An antibody Fv against a limpet lipocalin-family protein

An arginine on a loop of the target stood out at this site, salt-bridged to the antibody's heavy chain (HC) and packed against its light chain (LC). The target was a lipocalin/cytosolic fatty-acid binding domain-containing protein from Patellogastropoda, the true limpets, and the sequence may represent just one domain. All structures and binding effects here are model predictions, not experimental findings.

Target sequence: MAALIGKWKKETTDNLGPLMDKMGISDQAKQMISNSNPTVEISQNGDTWNFITTIGDKNRDIKFKLGEEFENNALNGETVKSVITLEGDSMVEKFDWRGKTVTITRKVVDGKLVSTMSTDGVTAVFTLVRNC

Starting Fv: VH: QVQLQQSGAELARPGASVKLSCKASGYTFTRWSLSWVKQRTGQGLEWIGENYPEWGYEYHNEKFRGKATLTADKSSSTAYVQLSSLTSEDSAVYFCARNSSDTALAYWGQGTLVTVSA VL: DVLMTQTPLSLPVSLGDQASISCRSSQSLLGSSGNNLLEWYLQKPGQSPKLLIYKASNRASGVPDRFSGSGSGTDFTLKISRVEAEDLGVYYCFQSLEFPLTFGGGTKLEIK

Here is the predicted structure of the unmutated complex.
């Protein structure tokens, strides 16, 4: 889990279009999401995790404890209620978005942050590299 | 304390356009979607579409494509619907409504009457 | 589009009666999360609609317990155990699972 700590920036995505179609995301929002270049800073202080996501001039500062429900954002930015747990060497997030279970996994593989997002049998993969 | 205050009644001629507003307060405007709902006099409710202000997108019912355009101004926390090429079929009350995490139309504005007459 | 069919169109009752309103959808409203995305609204005369029930069976805050929702998949029911005068108005079911989001045609509850 300490491997997740640090600053990350998006390198690549795979299968994002089909995932967004499954989620019912509008064409305008799909283009904006696909063209974004977020950075993510992950830190931990005691039992409290902090994810700071920056997209252009926008900044989101999310704090959570494992196993406890907290407010987060769906892919289109809409507020959802999430729970994050540890499953082996992966951090697993789940939330209900408009009746669909969305599952996000985060794991460091070969020095890169690999994040998957899945719903209704469709999976997208986001690969992030160290941003420092 | 979520409040949605809609603009006043509109009287318009056929072929014109009108722009209705919905000013939000009591919550973080960019974190929630706003829907618009149409109700003709003595008739049921129709969902027009939704706007998500953070990303500046709209999604609407195909029935309203080209008729209704949904926008938002983050600095004033105000959502808009513009109705174009007005006909008598557009005479209705138009509501804005905000979602919650559990519900698509949790909080409603008071409605704006639009009357289209020659 | 998901077609939402309400019955009856009009429901005259006496005060204190039980009332029952049916809503049928053209496709299942059960999402992969296990929730039915079916909502009930009441619109009193001259007012905006007000949320009564969400996820088929959960009462919204401030809604009296004489209102109950039930059903799953394509068949849903709203019940009022003892109708009061303030319950007068039009009841709408609404699905929020599939775009475009759609309302039922409405059921007018009338006090005899």

Numbering runs sequentially along each chain, without an antibody numbering scheme. The arginine was target R98, paired with HC E50 and flanked by LC L37 and LC F99. CDR-L1 lay along target D96 and G99, while CDR-H1 and CDR-H3 met the strand from target E78 to K81. In CDR-H2, HC W55 rested on target M32 and I55. Each mutant was built on, and compared with, the best design so far, called the reference.

1. The binder was changed by HC R31G/Y52E, and predicted binding was enhanced. HC R31 in CDR-H1 had held target T79 through its backbone, and glycine kept that hold, now with a backbone-to-backbone hydrogen bond. In CDR-H2, HC Y52 had packed on target E78, whereas the glutamate only grazed N76 and E78. Nearby, HC S33 gained a hydrogen bond to target E78, and HC Y57 left target Q28. A more flexible backbone or less crowding around E78 may have helped, though the two replacements could not be separated. This mutant became the reference.

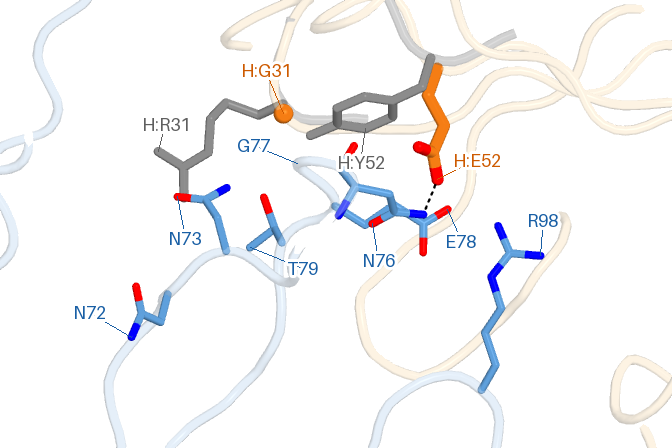
HC R31G/Y52E near target N76, E78, T79 and R98, with old side chains in gray, new ones in orange and target residues in blue. In every panel, a dashed line is a polar contact in that particular model; a bond that most other predictions lack is treated as absent in the text.

2. HC S101F: predicted binding improved over the reference. The serine in CDR-H3 had touched only target K81, but the phenylalanine spread across E71, T79, V80 and K81. Even charged and polar side chains offer carbon surface to a ring, and covering it apparently outweighed the loss of a salt bridge between HC D102 and target K81. The replacement was carried forward.

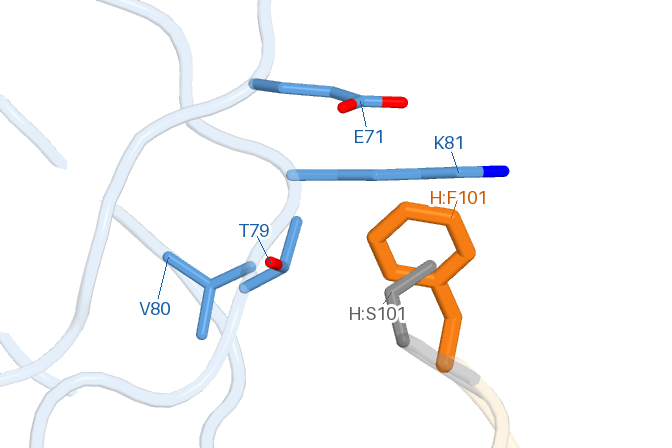
HC S101F with target E71, T79, V80 and K81.

3. For the LC S32I/L101W mutant, predicted affinity fell far below the reference. LC S32 in CDR-L1 had hydrogen-bonded to target D120 and the backbone of G99 and T101, while LC L101 in CDR-L3 had only brushed target R98. The mutant could not be placed reliably on the target, so its contacts are unknown. Isoleucine lacks the hydroxyl that suited this polar spot, and tryptophan may have been too bulky. Either could have been responsible.

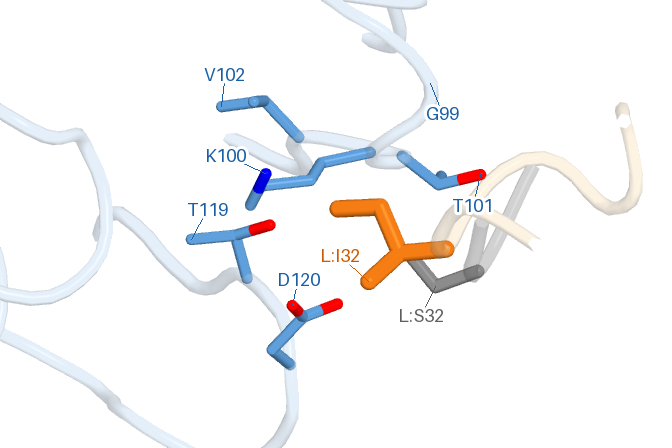
LC S32I, laid onto the earlier design's pose, near target G99, T101 and D120.

4. The replacements HC E52N/F101E were introduced, and predicted binding was severely impaired. HC E52 had packed on target G77 in the reference, and asparagine made only glancing contact there. Glutamate at HC 101 formed a salt bridge with target K81, but gave up the packing on T79 and V80 and sat close to the like charge of E71. New contacts from HC E54 to target G77 and from HC W55 to the target L75 backbone did not rescue it. Lost coverage and repulsion are plausible causes, although the asparagine may have contributed.

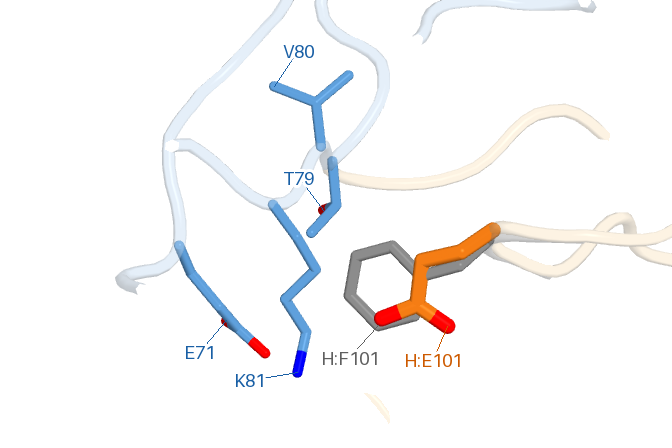
HC F101E with target E71, T79, V80 and K81.

5. HC E54F/F101G: predicted binding deteriorated against the reference. HC E54 in CDR-H2 had made a backbone hydrogen bond to target K58, and the phenylalanine instead packed on K58, R60 and G77. Glycine at HC 101 had no lasting contact with the target. HC Y57 picked up target M32, while LC S33 lost its hydrogen bond to target D96. The uncovered patch around target V80 may have masked any benefit from the new ring.

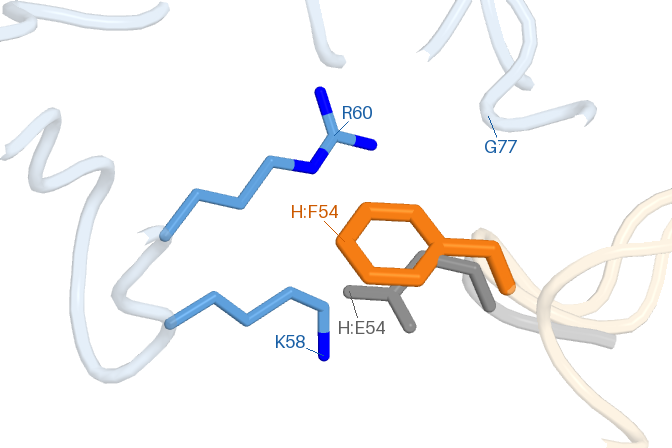
HC E54F with target K58, R60 and G77.

6. For the HC F101K/LC L37S mutant, predicted affinity dropped steeply. Lysine formed a salt bridge with target E71 and still packed on K81, but no longer covered T79 or V80. In CDR-L1, LC L37 had lain against target R98 and G99, which serine scarcely reached. LC S33 again lost target D96, and gains elsewhere, including a hydrogen bond from HC N99 to target E78, did not compensate. Neither charge at HC 101 had matched the ring, perhaps because target E71 and K81 present a like charge to both, but each came with a second replacement.

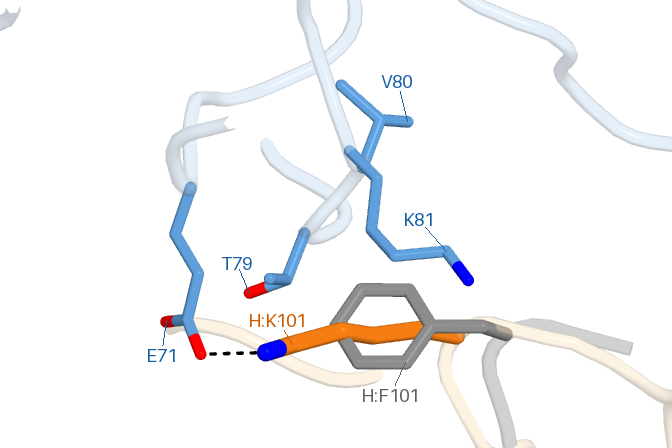
HC F101K with target E71, T79, V80 and K81.

7. The binder was changed by HC Y57K/LC K55N, and a large loss of predicted binding followed. HC Y57 in CDR-H2 had packed on target A29, in a helix, and on N76. LC K55 in CDR-L2 had formed a salt bridge with target D96. No trustworthy arrangement of the complex emerged. Removing that ion pair and putting a charge beside the helix were both possible causes.

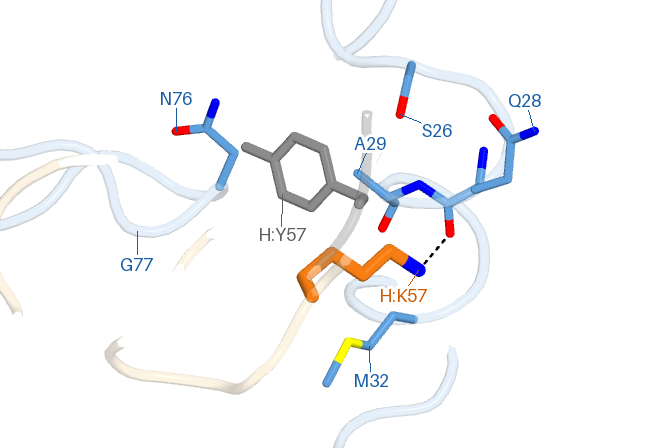
HC Y57K near target Q28, A29, M32 and N76.

8. HC Y57R/LC L97H: modelled binding was weaker than in the reference. Arginine packed on target Q28, giving up the tyrosine's contacts with A29 and N76. LC L97 in CDR-L3 had made a backbone hydrogen bond to target K100, and histidine kept no consistent contact. HC P53 settled onto target G77 and E78, while LC S33 stopped packing on target D96. With contacts lost on both chains, the cost could not be assigned to one replacement.

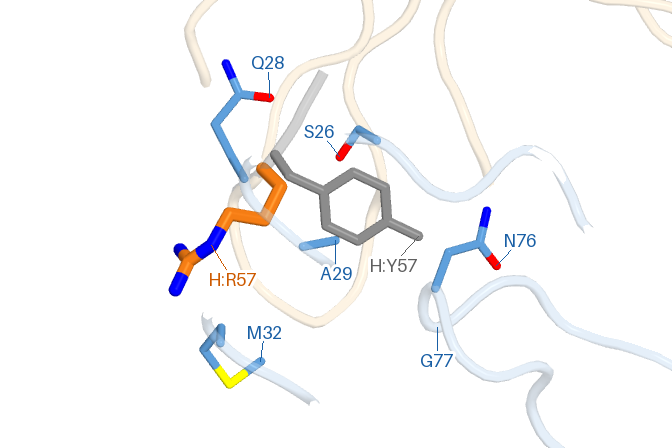
HC Y57R near target Q28, A29, M32 and N76.

9. For the HC Y57D/LC G31E mutant, predicted affinity fell sharply, and the binding mode was left uncertain. Aspartate replaced the ring that had covered target A29 and N76. LC G31 had just touched target G99, and a glutamate there might have distorted CDR-L1 or been repelled by target D96 and D120. Every charged residue tried at HC 57 had now appeared in a poorer mutant, though always alongside an LC replacement.

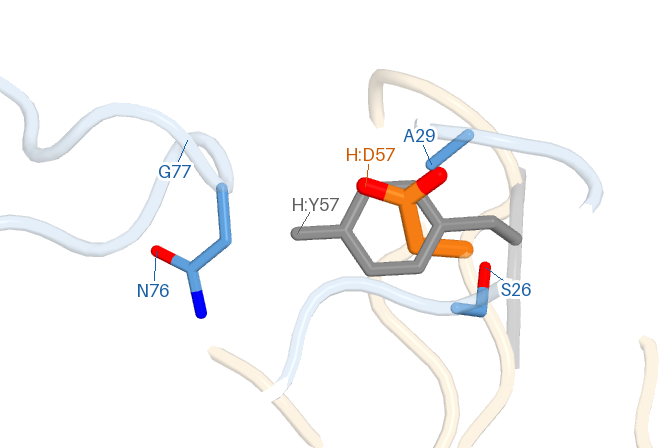
HC Y57D, laid onto the earlier design's pose, near target S26, A29, N76 and G77.

10. The replacements HC E54Y/Y57A were introduced, and predicted binding was enhanced. Tyrosine at HC 54 packed on target K58 and G77, where the glutamate had offered a backbone hydrogen bond to K58. Alanine at HC 57 gave up target N76 but fitted against Q28 and A29. Between them, HC W55 gained packing on target I33 and a hydrogen bond to the L75 backbone, although HC E52 now lay near the like charge of target E78. The ring at HC 57 was therefore dispensable in this setting, and the pair may have let the tryptophan seat better. Both replacements entered the reference.

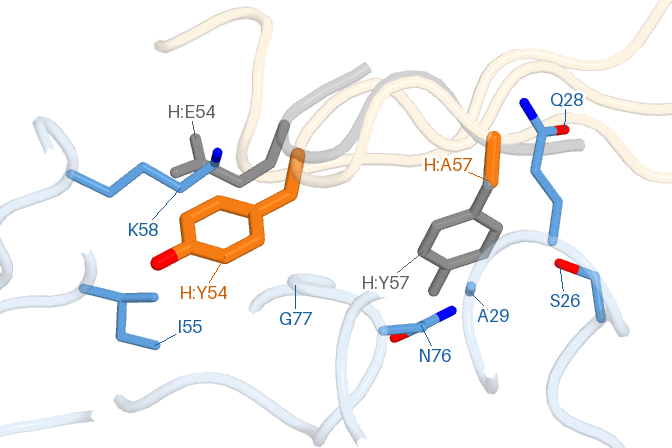
HC E54Y/Y57A with target Q28, A29, I55, K58, N76 and G77.

11. HC S33P/Y54V: predicted binding declined from the reference. HC S33 in CDR-H1 had hydrogen-bonded to target E78 and R98, whereas proline only packed on E78. Valine at HC 54 made a backbone hydrogen bond to target K58 but lost the ring's packing. HC W55 also gave up target I33 and the L75 backbone. HC E52 moved away from target E78 and onto G77, which apparently did not offset these losses.

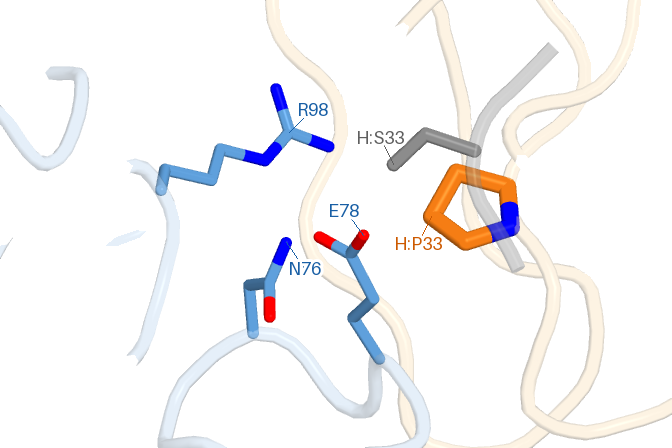
HC S33P with target N76, E78 and R98.

12. For the HC S33A/LC S96F mutant, predicted affinity fell. Alanine lost the serine's hydrogen bonds and only skimmed target E78 and R98. LC 96 in CDR-L3 made no persistent target contact as either residue. HC Y54 added packing on target R60, and HC Y59 reached target G24 and I25, without making up the difference. Both mutants lacking the HC S33 hydroxyl had fared worse, suggesting that it mattered, though an indirect effect of the phenylalanine could not be excluded.

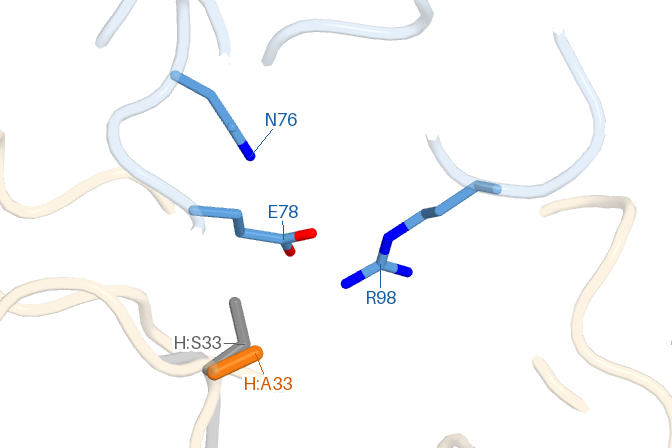
HC S33A with target N76, E78 and R98.

13. The binder was changed by HC T103A/A104L, with essentially no net effect on predicted binding. Neither CDR-H3 position had engaged the target steadily, and the new leucine only grazed target R98. The close approach of HC E52 to target E78 disappeared without evident benefit. The reference was retained.

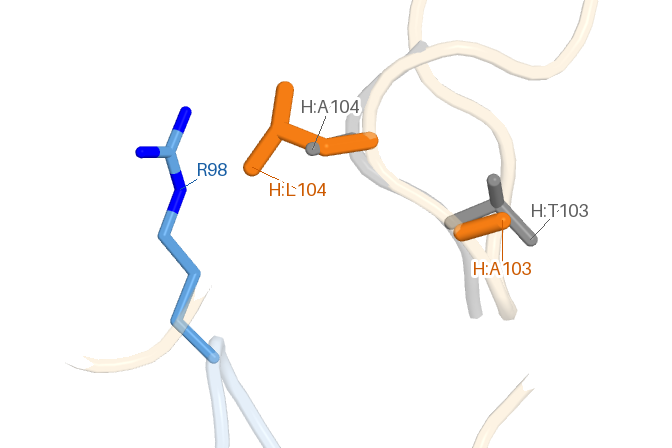
HC T103A/A104L with target R98.

14. HC E58A/N99P: predicted binding held about steady. HC 58 in CDR-H2 hydrogen-bonded to target Q28 through its backbone, which alanine did as well. HC 99 in CDR-H3 lightly touched target E78 as either asparagine or proline. HC E52 again drew away from target E78. Neither original side chain seemed to contribute much, and the mutant was not adopted.

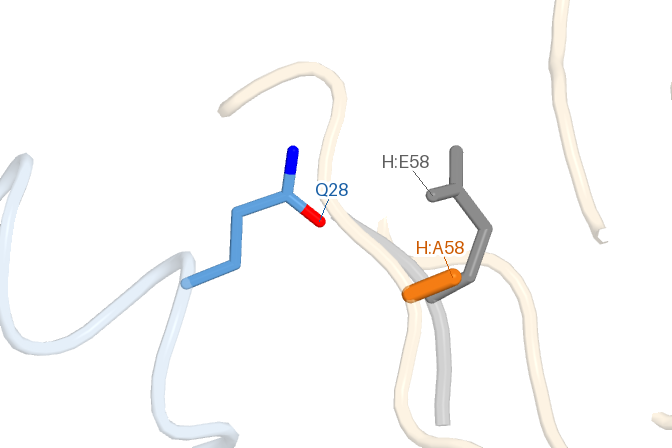
HC E58A with target Q28.

15. For HC E58A alone, predicted affinity stayed about level. The backbone hydrogen bond to target Q28 persisted, supporting the view that the carboxylate was unnecessary. HC N99 gained a hydrogen bond to target E78, LC F99 packed on target G24, and HC E52 moved off target E78. These shifts brought no clear advantage, and the reference stood.

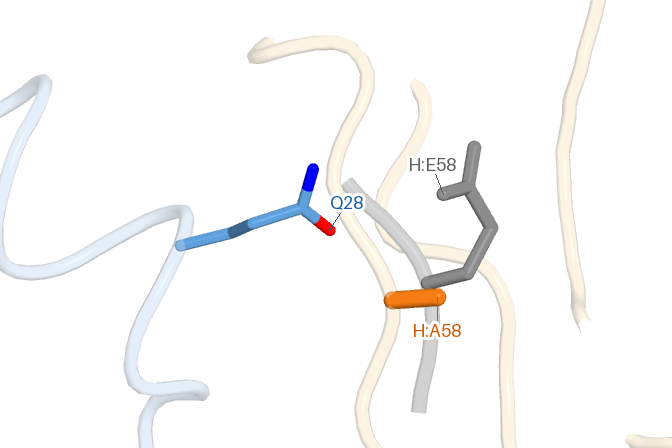
HC E58A with target Q28.

16. The single replacement LC L101F was introduced, and predicted binding was little changed. Leucine had no stable target contact in this reference, and phenylalanine barely reached target R98. HC Y54 added target R60, and HC E52 once more left target E78. The ring was tolerated but probably buried little target surface, and it was not carried forward.

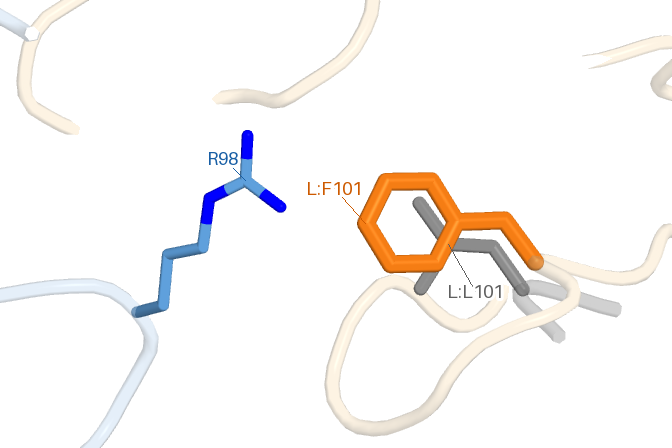
LC L101F with target R98.

17. HC Y54P: predicted binding deteriorated greatly. Proline lost the tyrosine's packing on target K58 and only brushed N76 and G77. Its neighbour, HC W55, lost both target I55 and the hydrogen bond to the L75 backbone. This replacement stood alone, so the cost was its own, probably reflecting both the missing ring and a constrained backbone that displaced the tryptophan.

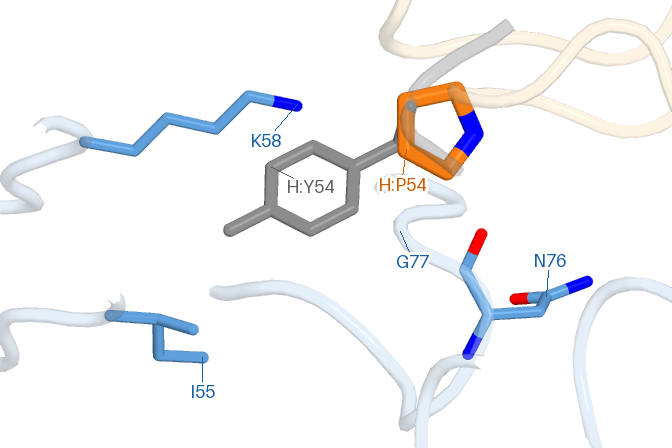
HC Y54P with target I55, K58, N76 and G77.

The best design overall was mutant 10, carrying HC R31G/Y52E/E54Y/Y57A/S101F with the LC unchanged. Its predicted binding was far better than that of the starting Fv, and its interface was modelled with confidence.

Final Fv: VH: QVQLQQSGAELARPGASVKLSCKASGYTFTGWSLSWVKQRTGQGLEWIGENEPYWGAEYHNEKFRGKATLTADKSSSTAYVQLSSLTSEDSAVYFCARNSFDTALAYWGQGTLVTVSA VL: DVLMTQTPLSLPVSLGDQASISCRSSQSLLGSSGNNLLEWYLQKPGQSPKLLIYKASNRASGVPDRFSGSGSGTDFTLKISRVEAEDLGVYYCFQSLEFPLTFGGGTKLEIK

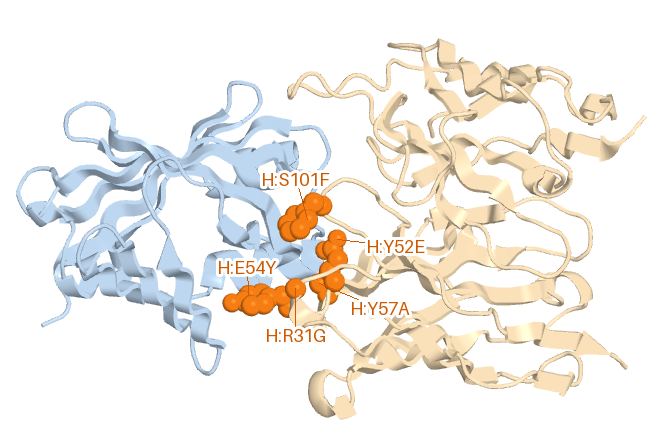
The whole final complex, with the target in pale blue, the binder in pale orange and side chains that differ from the start as orange spheres.

For this target, the predictions favored aromatic packing around a polar centre. Phenylalanine at HC 101, covering target E71, T79, V80 and K81, was the one gain traced to a single replacement. Tyrosine at HC 54 and a small neutral residue at HC 57 were favored together, flanking HC W55, which was never varied and lay against target M32, I33, I55 and N76. Glycine sufficed at HC 31, where the backbone held target T79.

At the centre, the favored arrangement surrounded target R98 with salt bridges from HC E50 and E52, a hydrogen bond from HC S33, and packing from LC L37 and F99. Both glutamates were tolerated near target E78. Small polar residues at LC 32 and 33 followed the backbone of target G99, with LC S32 also reaching target D120.

The predictions most clearly disfavored proline at HC 54. On the weaker evidence of paired replacements, they also argued against charge at HC 57 or 101, glycine at HC 101, removing the hydroxyl at HC 33 or LC 32, shortening LC L37 and giving up LC K55. The replacements at HC 58, 99, 103 and 104, and phenylalanine at LC 101, made little predicted difference.